# Designing a nanobody against a lysozyme inhibitor LprI-like protein

The target is a lysozyme inhibitor LprI-like N-terminal domain-containing protein from Pseudomonadota.

Target sequence: MKRSILAAVIAFSVSPVAADSVYDKCIKQSDGTNTAWGQCGGDWLKRADNKLNAAWKKVYGGADGQTKTDLLAEQRLWNSYKESSCNFYANGDWGREGQVLHYPGCRASVIEARTKQLQEYDSFSPGP

Starting nanobody, numbered sequentially along its chain: QVQLVESGGGLVQAGGSLRLSCAASGFTSDISIMYWYRQAPGKEREWVAAIYTGSDITRYADSVKGRFTISRDNAKNTVYLQMNSLKPEDTAVYYCNVLTYEGGGRWKRYWGQGTQVTVSA

Predicted complex (target, then binder):
Amino acid sequence: MKRSILAAVIAFSVSPVAADSVYDKCIKQSDGTNTAWGQCGGDWLKRADNKLNAAWKKVYGGADGQTKTDLLAEQRLWNSYKESSCNFYANGDWGREGQVLHYPGCRASVIEARTKQLQEYDSFSPGP
Amino acid sequence: QVQLVESGGGLVQAGGSLRLSCAASGFTSDISIMYWYRQAPGKEREWVAAIYTGSDITRYADSVKGRFTISRDNAKNTVYLQMNSLKPEDTAVYYCNVLTYEGGGRWKRYWGQGTQVTVSA
């Protein structure tokens, strides 16, 4: 259909960072130091990694044949992208806030977006 | 929704003092870092000072340390920059800036429109 349908889809919301209520609570309840906020970010990354690994294990473990080969190839490329993602925040140009606030949130969001994709893959059964 | 309005700029002789104000409104959270930046003609914008809300920890660029003091008034949601012993090289547009936590892992930066400071020899 026309431009109006595409515009309506884009207008719903900017792709929000997946809300991690544990991170929100950690930020709000901490003493407001860079060390405390950095720990909140590191813990968020751990939870994001764990959820990704669980989603991957499920979709990959349920796949066979060419689908399994193609999923593995895709995941390898994604992992290479993830290892480069957001590193610019931690390169010194963004100060302590880049390393402590921007980098963990940016990286965790990349991981959580992939987890959503893997969960969507798992929700579609291949037909015979 | 977040708005920052600077005031207090003007013309002052070298050795003089000015106090800049930044009135902030529209925040959904009081978790933030508030900054002053400045930009001289033909130069890149540079950081001047920062204050962390809650802890009141302050930081300064080397070029202004000992001469400038950042402070805030929580009741008025206002940040100040007290500028003493001003030099002609302090001539710039001064910008207020805030990095604020908006929930959901989002840290967002807002800029004011700036206020001119001119220091004559």

Every structure and outcome here comes from computed predictions, and none is measured.

## Trial 1

How do G104S and W107Y affect the binder's recognition of the target? Predicted recognition suffers. In the binder's CDR3 loop, a flexible glycine gains a side chain and a large aromatic ring shrinks. Neither design can be placed reliably on the target, so contacts cannot explain the decline. The starting design remains the running best.

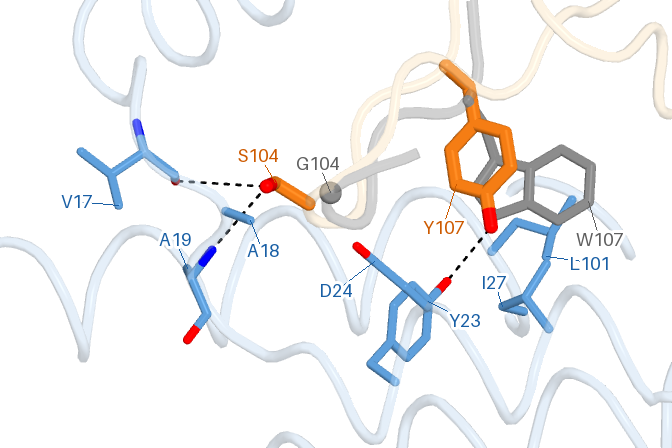
G104S and W107Y near target Tyr23, Asp24 and Ile27, with old side chains gray, new ones orange and target residues blue. Throughout, dashed lines are the polar contacts of just the one model drawn; the text follows the consensus of the predictions, so the two can differ.

## Trial 2

Are S32Y and Y35H likely to reinforce the interaction? Yes, it is predicted to strengthen. A credible binding position emerges, with binder Tyr32 resting against target Ile27 and Trp37 and binder His35 hydrogen-bonding to target Glu97. An aromatic ring plausibly covers that hydrophobic pair better than serine, though either edit could be responsible. Both are carried forward.

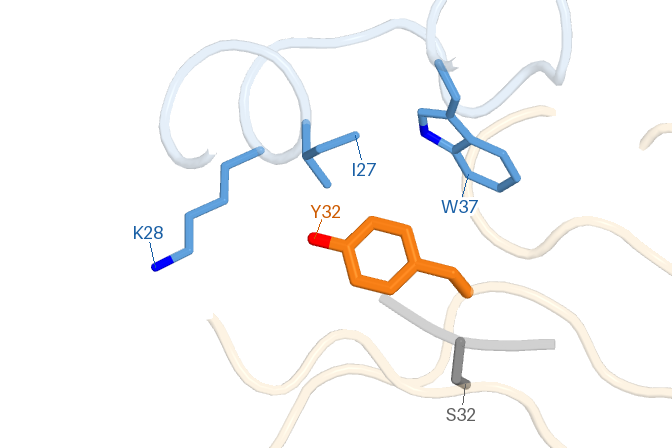
S32Y beside target Ile27, Lys28 and Trp37.

## Trial 3

Does the I33V and L99W variant bind more tightly than the running best? Yes, modelled binding is tighter. Binder Val33 gives up isoleucine's contact with target Trp37 but keeps Glu97. Where leucine meets only target Glu97, binder Trp99 also reaches target Leu101 and His102, suggesting that its broad ring fills more space.

Binder Tyr52 gains packing and a hydrogen bond with target Glu97, while binder Arg109 trades its salt bridge to that glutamate for contact with target Trp94. Both edits stay.

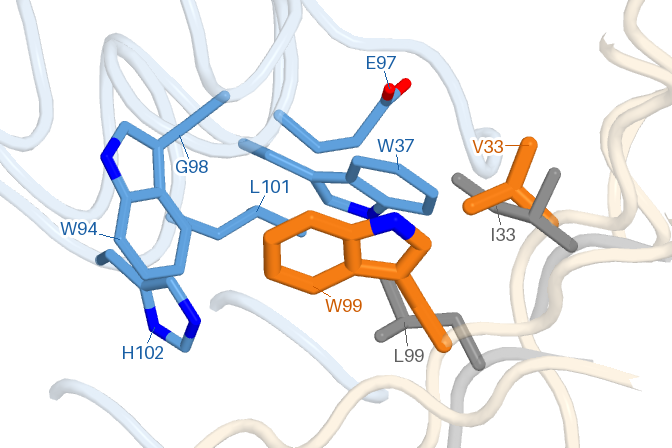
I33V and L99W near target Trp37, Glu97, Leu101 and His102.

## Trial 4

Is the Y52R, W99M and Y101F variant expected to keep, gain or lose binding? It is expected to lose a great deal. Binder Arg52 exchanges tyrosine's hydrogen bonds to target Asn34 and Glu97 for bonds to the target backbone at Lys28 and Ser30. Binder Met99 only grazes the target, and binder Phe101 packs against target Asp24 instead of hydrogen-bonding.

The binder shifts, and although its Tyr32 gains hydrogen bonds, its Val33 and His35 leave target Glu97. Dismantling that cluster may explain the loss. The edits are discarded.

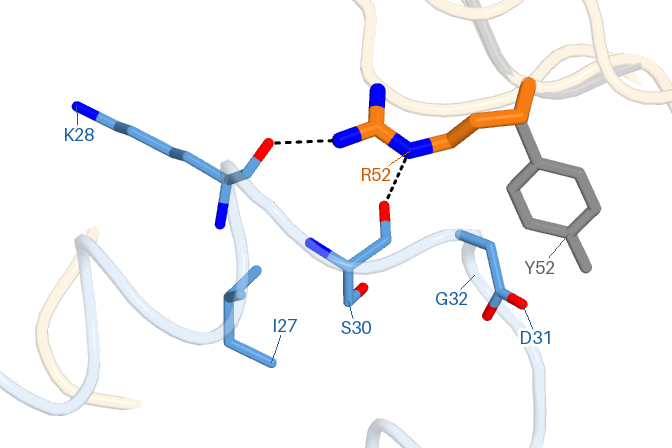
Y52R near target Lys28, Ser30 and Asp31, with the old binder laid onto the new pose.

## Trial 5

What is the predicted binding consequence of G54H and Y101F? Improvement. Binder His54 only brushes target Asp31 and Gly32. Binder Phe101 loses tyrosine's hydrogen bond to target Asp24 but extends its packing from target Tyr23 and Ile27 to Asp24 and Lys28. The backbone of binder Gly105 now bonds to that aspartate, perhaps compensating for the missing hydroxyl. Both edits join the running best.

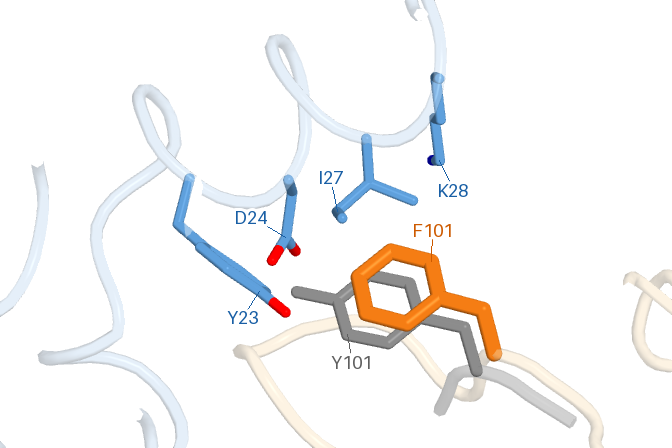
Y101F beside target Tyr23, Asp24, Ile27 and Lys28.

## Trial 6

Does the H35F and Y52W variant retain less affinity than the running best? Yes, its predicted affinity is far lower, and its placement becomes uncertain. Binder His35 and Tyr52 both hydrogen-bond to target Glu97. Phenylalanine cannot do so, and tryptophan lacks tyrosine's hydroxyl, so the carboxylate probably loses its polar partners. Neither edit is kept.

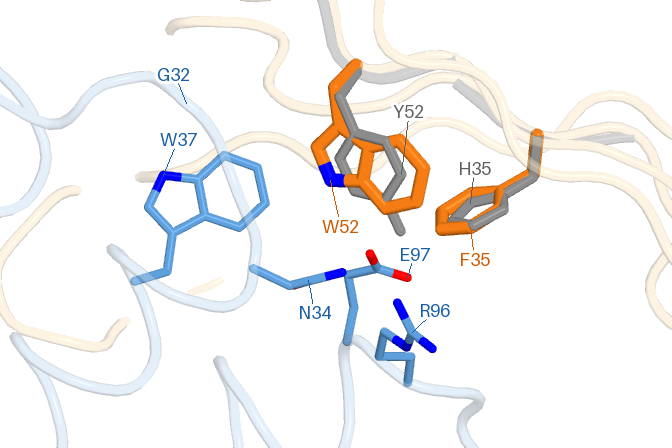
H35F and Y52W, laid onto the earlier pose, near target Asn34, Trp37 and Glu97.

## Trial 7

What do Y32P and R109Q do to recognition? Predicted recognition suffers badly. Binder Pro32 still meets target Trp37 but loses Ile27, and binder Gln109 only skims target Trp94, where arginine lies snugly. A new contact between binder Trp107 and target Trp37 apparently cannot offset the thinner packing. The running best stands.

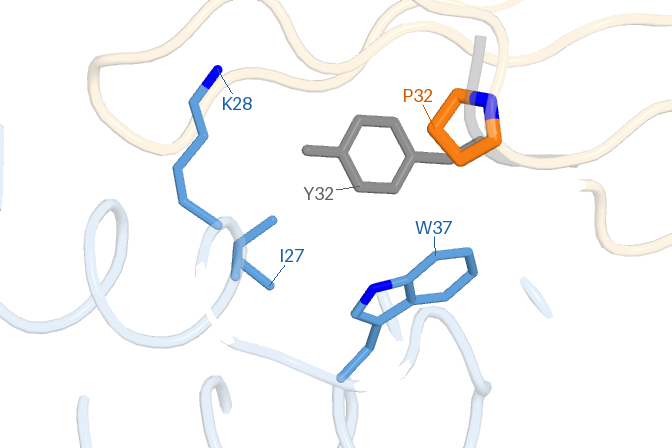
Y32P beside target Ile27, Lys28 and Trp37.

## Trial 8

Is the interaction likely to be reinforced by V33N, I57L and G103D? No, it is predicted to be severely undermined, leaving no dependable binding position. Binder Val33 sits against target Glu97, whereas binder Ile57 and Gly103 only brush target Thr33 and Asp24, respectively. Asparagine might disturb valine's fit, or the new aspartate might repel target Asp24. All three are dropped.

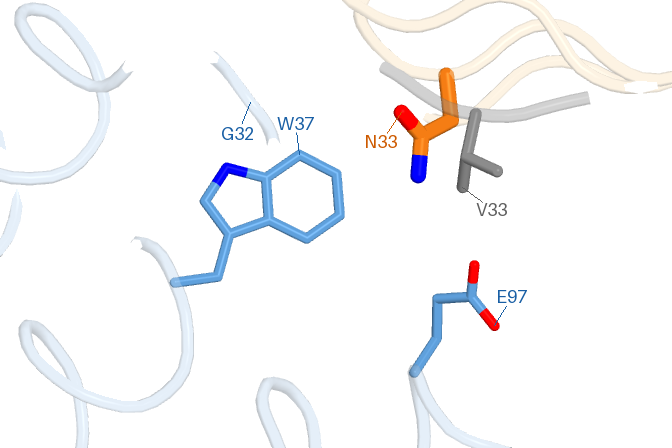
V33N near target Gly32, Trp37 and Glu97.

## Trial 9

Do V33Q, W99Y and G105Y make the nanobody bind more tightly? No; computed binding is much weaker, with no trustworthy placement. The edits alter two binder side chains that lie against target Glu97 and add bulk to a glycine whose backbone bonds to target Asp24. Any could spoil the fit, and none is kept.

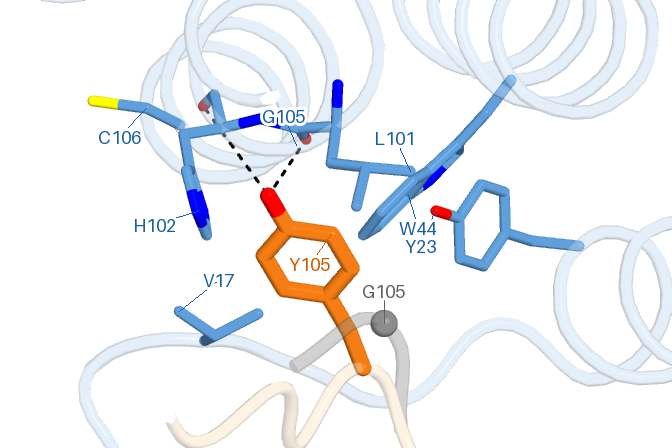
Binder edit G105Y with target Tyr23, Trp44, Leu101 and His102.

## Trial 10

Should we expect the S55G, W99H and G103A variant to keep, gain or lose binding? A large loss is predicted. Binder His99 keeps target Glu97 and hydrogen-bonds to target His102, but forfeits tryptophan's packing against target Leu101 and His102. A polar bond may be a poor substitute for that broad surface.

Binder Gly55 also loses serine's light contacts, binder Ala103 still grazes target Asp24, and packing changes elsewhere, so the cause is not isolated. The running best is unchanged.

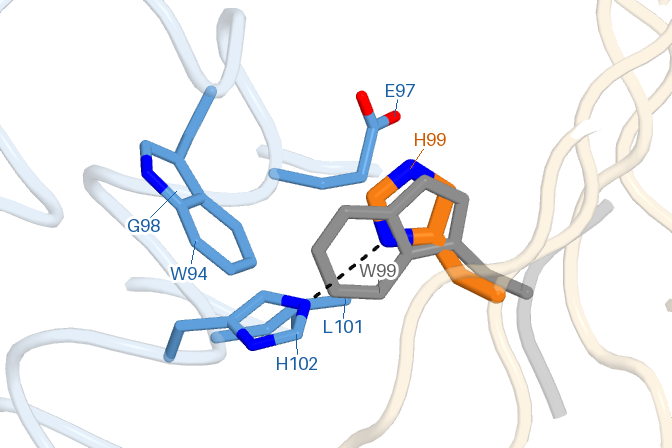
W99H beside target Glu97, Leu101 and His102.

## Trial 11

What, in brief, is the predicted effect of S55D and G105T on binding? Steep decline. The variant has no reliable position on the target. Binder Asp55 would bring negative charge near target Asp31, while branched threonine might distort the binder backbone that bonds to target Asp24. Both are set aside.

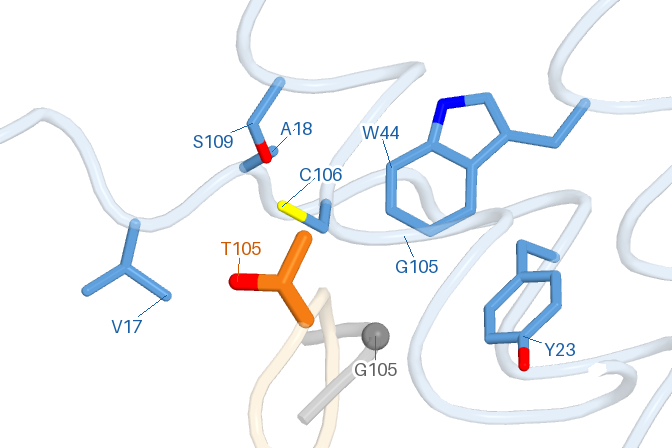
Binder edit G105T with target Val17, Tyr23 and Trp44.

## Trial 12

Do F101Y and W107V leave less affinity than the running best has? Yes, much less is predicted, and the arrangement becomes doubtful. Binder Trp107 hydrogen-bonds to target Tyr23 and lies against target Ile27 and Leu101, a combination valine cannot supply. Since earlier designs dock credibly with binder Tyr101, losing tryptophan is the likelier, though unproven, cause. Neither edit stays.

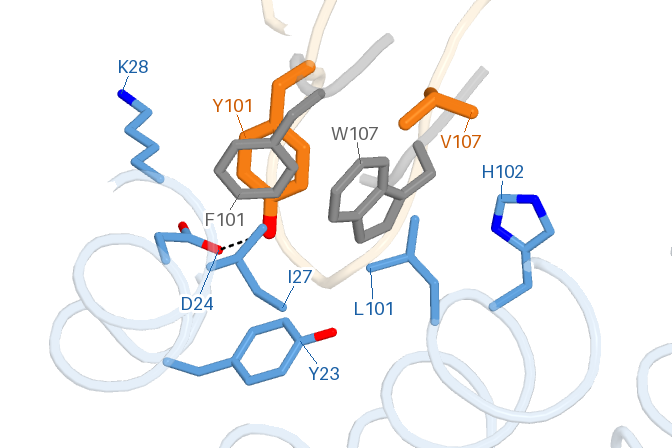
F101Y and W107V near target Tyr23, Asp24, Ile27 and Leu101.

## Trial 13

How does recognition respond to Y32V and F101M? Modelled recognition suffers greatly, and no convincing placement remains. Binder Tyr32 and Phe101 both press against target Ile27. Their replacements are hydrophobic but lack flat rings, suggesting that hydrophobicity alone is insufficient here. Both edits are discarded.

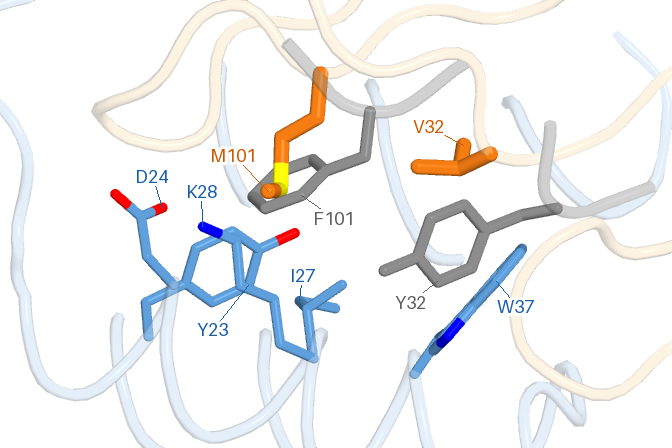
Y32V and F101M near target Tyr23, Ile27 and Trp37.

## Trial 14

Would G104Y, G105I and W107T reinforce the interaction? No, it is predicted to weaken sharply, without a settled binding position. Both binder glycines offer backbone hydrogen bonds to target Asp24, and bulky replacements may prevent that loop shape. The contacts of binder Trp107 are at stake too, so the effects cannot be separated. The running best stands.

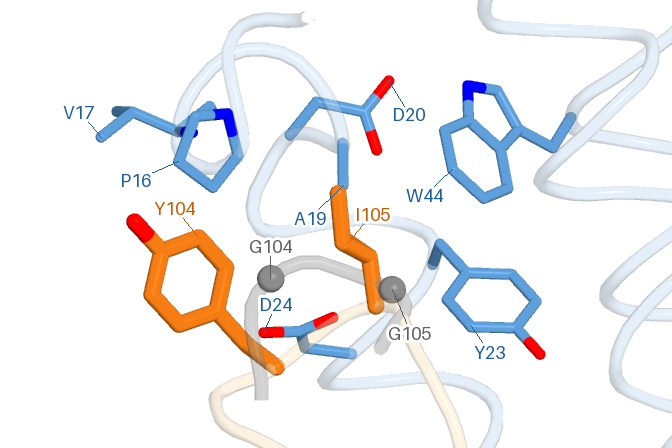
G104Y and G105I, laid onto the earlier pose, near target Asp20, Tyr23 and Asp24.

## Trial 15

Does the H54S, S55I and R109K variant bind more tightly? No; predicted binding is far weaker and the placement unreliable. Binder His54 and Ser55 only skim the target loop around Asp31, and lysine preserves the charge of binder Arg109. It lacks arginine's flat end, which may suit target Trp94, but the contacts do not readily explain so large a loss. None is kept.

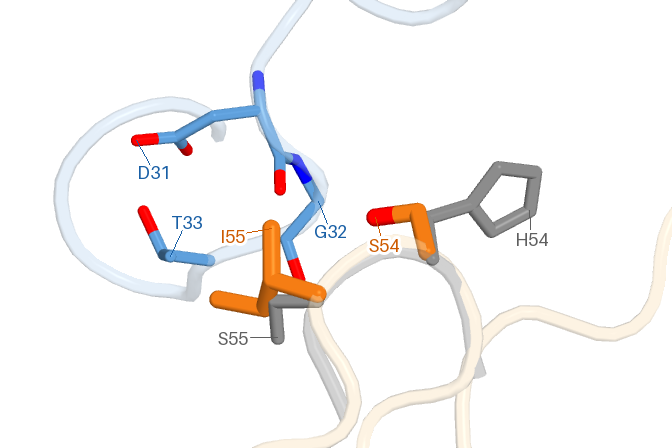
H54S and S55I, laid onto the earlier pose, beside target Asp31, Gly32 and Thr33.

## Trial 16

With Y32F and F101L, is binding likely to be kept, gained or lost? A heavy loss is expected, with no dependable placement. Binder position 32 loses only a hydroxyl, while position 101 loses the ring that spans target Tyr23, Asp24, Ile27 and Lys28. Leucine may cover that helix poorly, though the hydroxyl could also matter. Both edits are dropped.

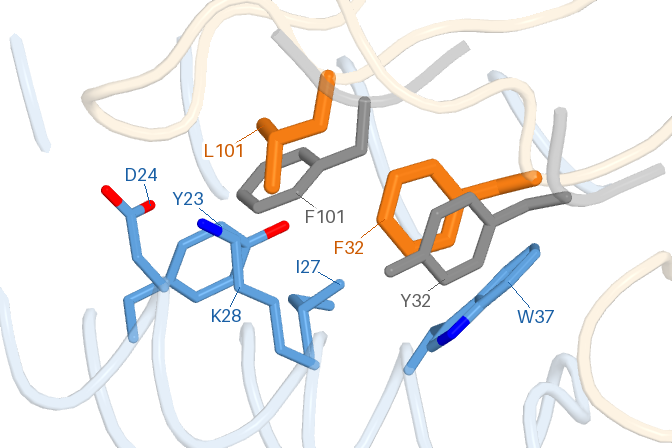
Y32F and F101L near target Tyr23, Ile27, Lys28 and Trp37.

## Trial 17

Does the S55Y and F101Y variant retain less affinity? Yes, it is predicted to retain less. Binder Tyr55 makes fuller contact with target Asp31. Binder Tyr101 regains its hydrogen bond to target Asp24 but packs less widely, and the bond from binder Gly105 disappears, reversing the exchange in trial 5. The hydroxyl may compete with that backbone. Binder Tyr52 also loses its bond to target Glu97, despite new packing nearby. Neither edit stays.

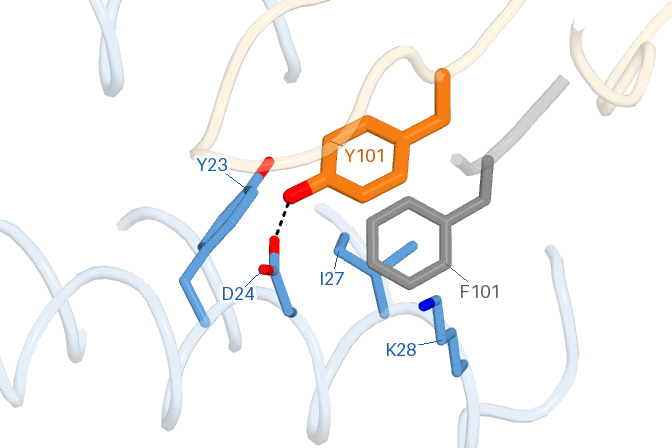
F101Y beside target Tyr23, Asp24, Ile27 and Lys28.

## Trial 18

What happens to recognition with T53P, H54K and D56G? Predicted recognition improves. Where histidine makes only glancing contact, binder Lys54 hydrogen-bonds to the backbone of target Lys28 and Ser30 and lies along target Asp31 and Gly32. Its long, positive side chain plausibly suits the carbonyls at this helix end.

Binder Tyr52 loses its packing against target Asn34. Binder positions 53 and 56 make no lasting target contact before or after, but could reshape the loop. All three edits are kept.

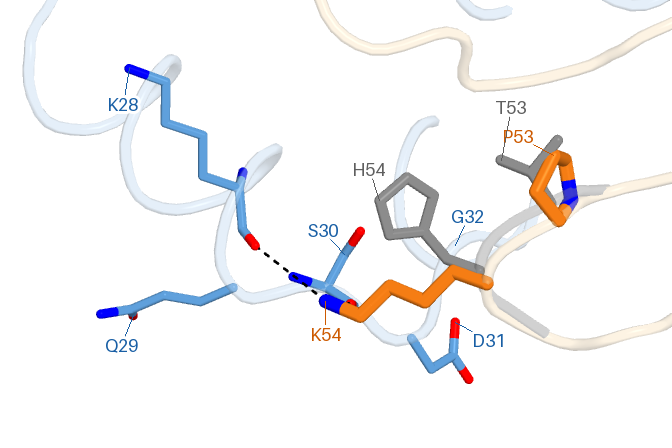
T53P and H54K near target Lys28, Ser30, Asp31 and Gly32.

## What the target wants from a binder

The overall best carries S32Y, I33V, Y35H, T53P, G54K, D56G, L99W and Y101F. It is predicted to bind far better than the start, through a confidently modelled interface.

Final sequence: QVQLVESGGGLVQAGGSLRLSCAASGFTSDIYVMHWYRQAPGKEREWVAAIYPKSGITRYADSVKGRFTISRDNAKNTVYLQMNSLKPEDTAVYYCNVWTFEGGGRWKRYWGQGTQVTVSA

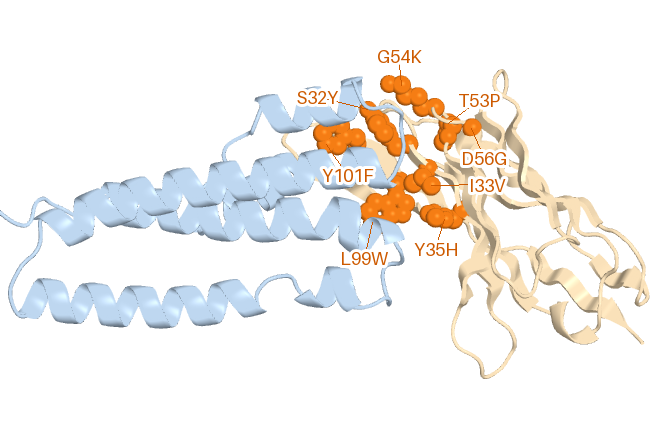
The final complex, with the target pale blue, the binder pale orange and side chains that differ from the start as orange spheres.

The predictions favor aromatic rings against the target's helices: binder Tyr32, Phe101 and Trp107 around target Ile27, and binder Trp99 against target Leu101 and His102. They also favor hydrogen-bond partners for two target acids. Target Glu97 takes binder His35 and Tyr52, with compact Val33 alongside, and target Asp24 takes the backbones of binder Gly104 and Gly105. Long, basic side chains appear to suit binder position 54, where lysine reaches the target backbone, and position 109, where arginine rests on target Trp94.

The predictions discourage shrinking those rings, removing the polar partners of target Glu97, enlarging the two glycines, restoring the hydroxyl at binder position 101, and placing acids near target Asp24 or Asp31. Because every trial combines edits, each preference remains an inference.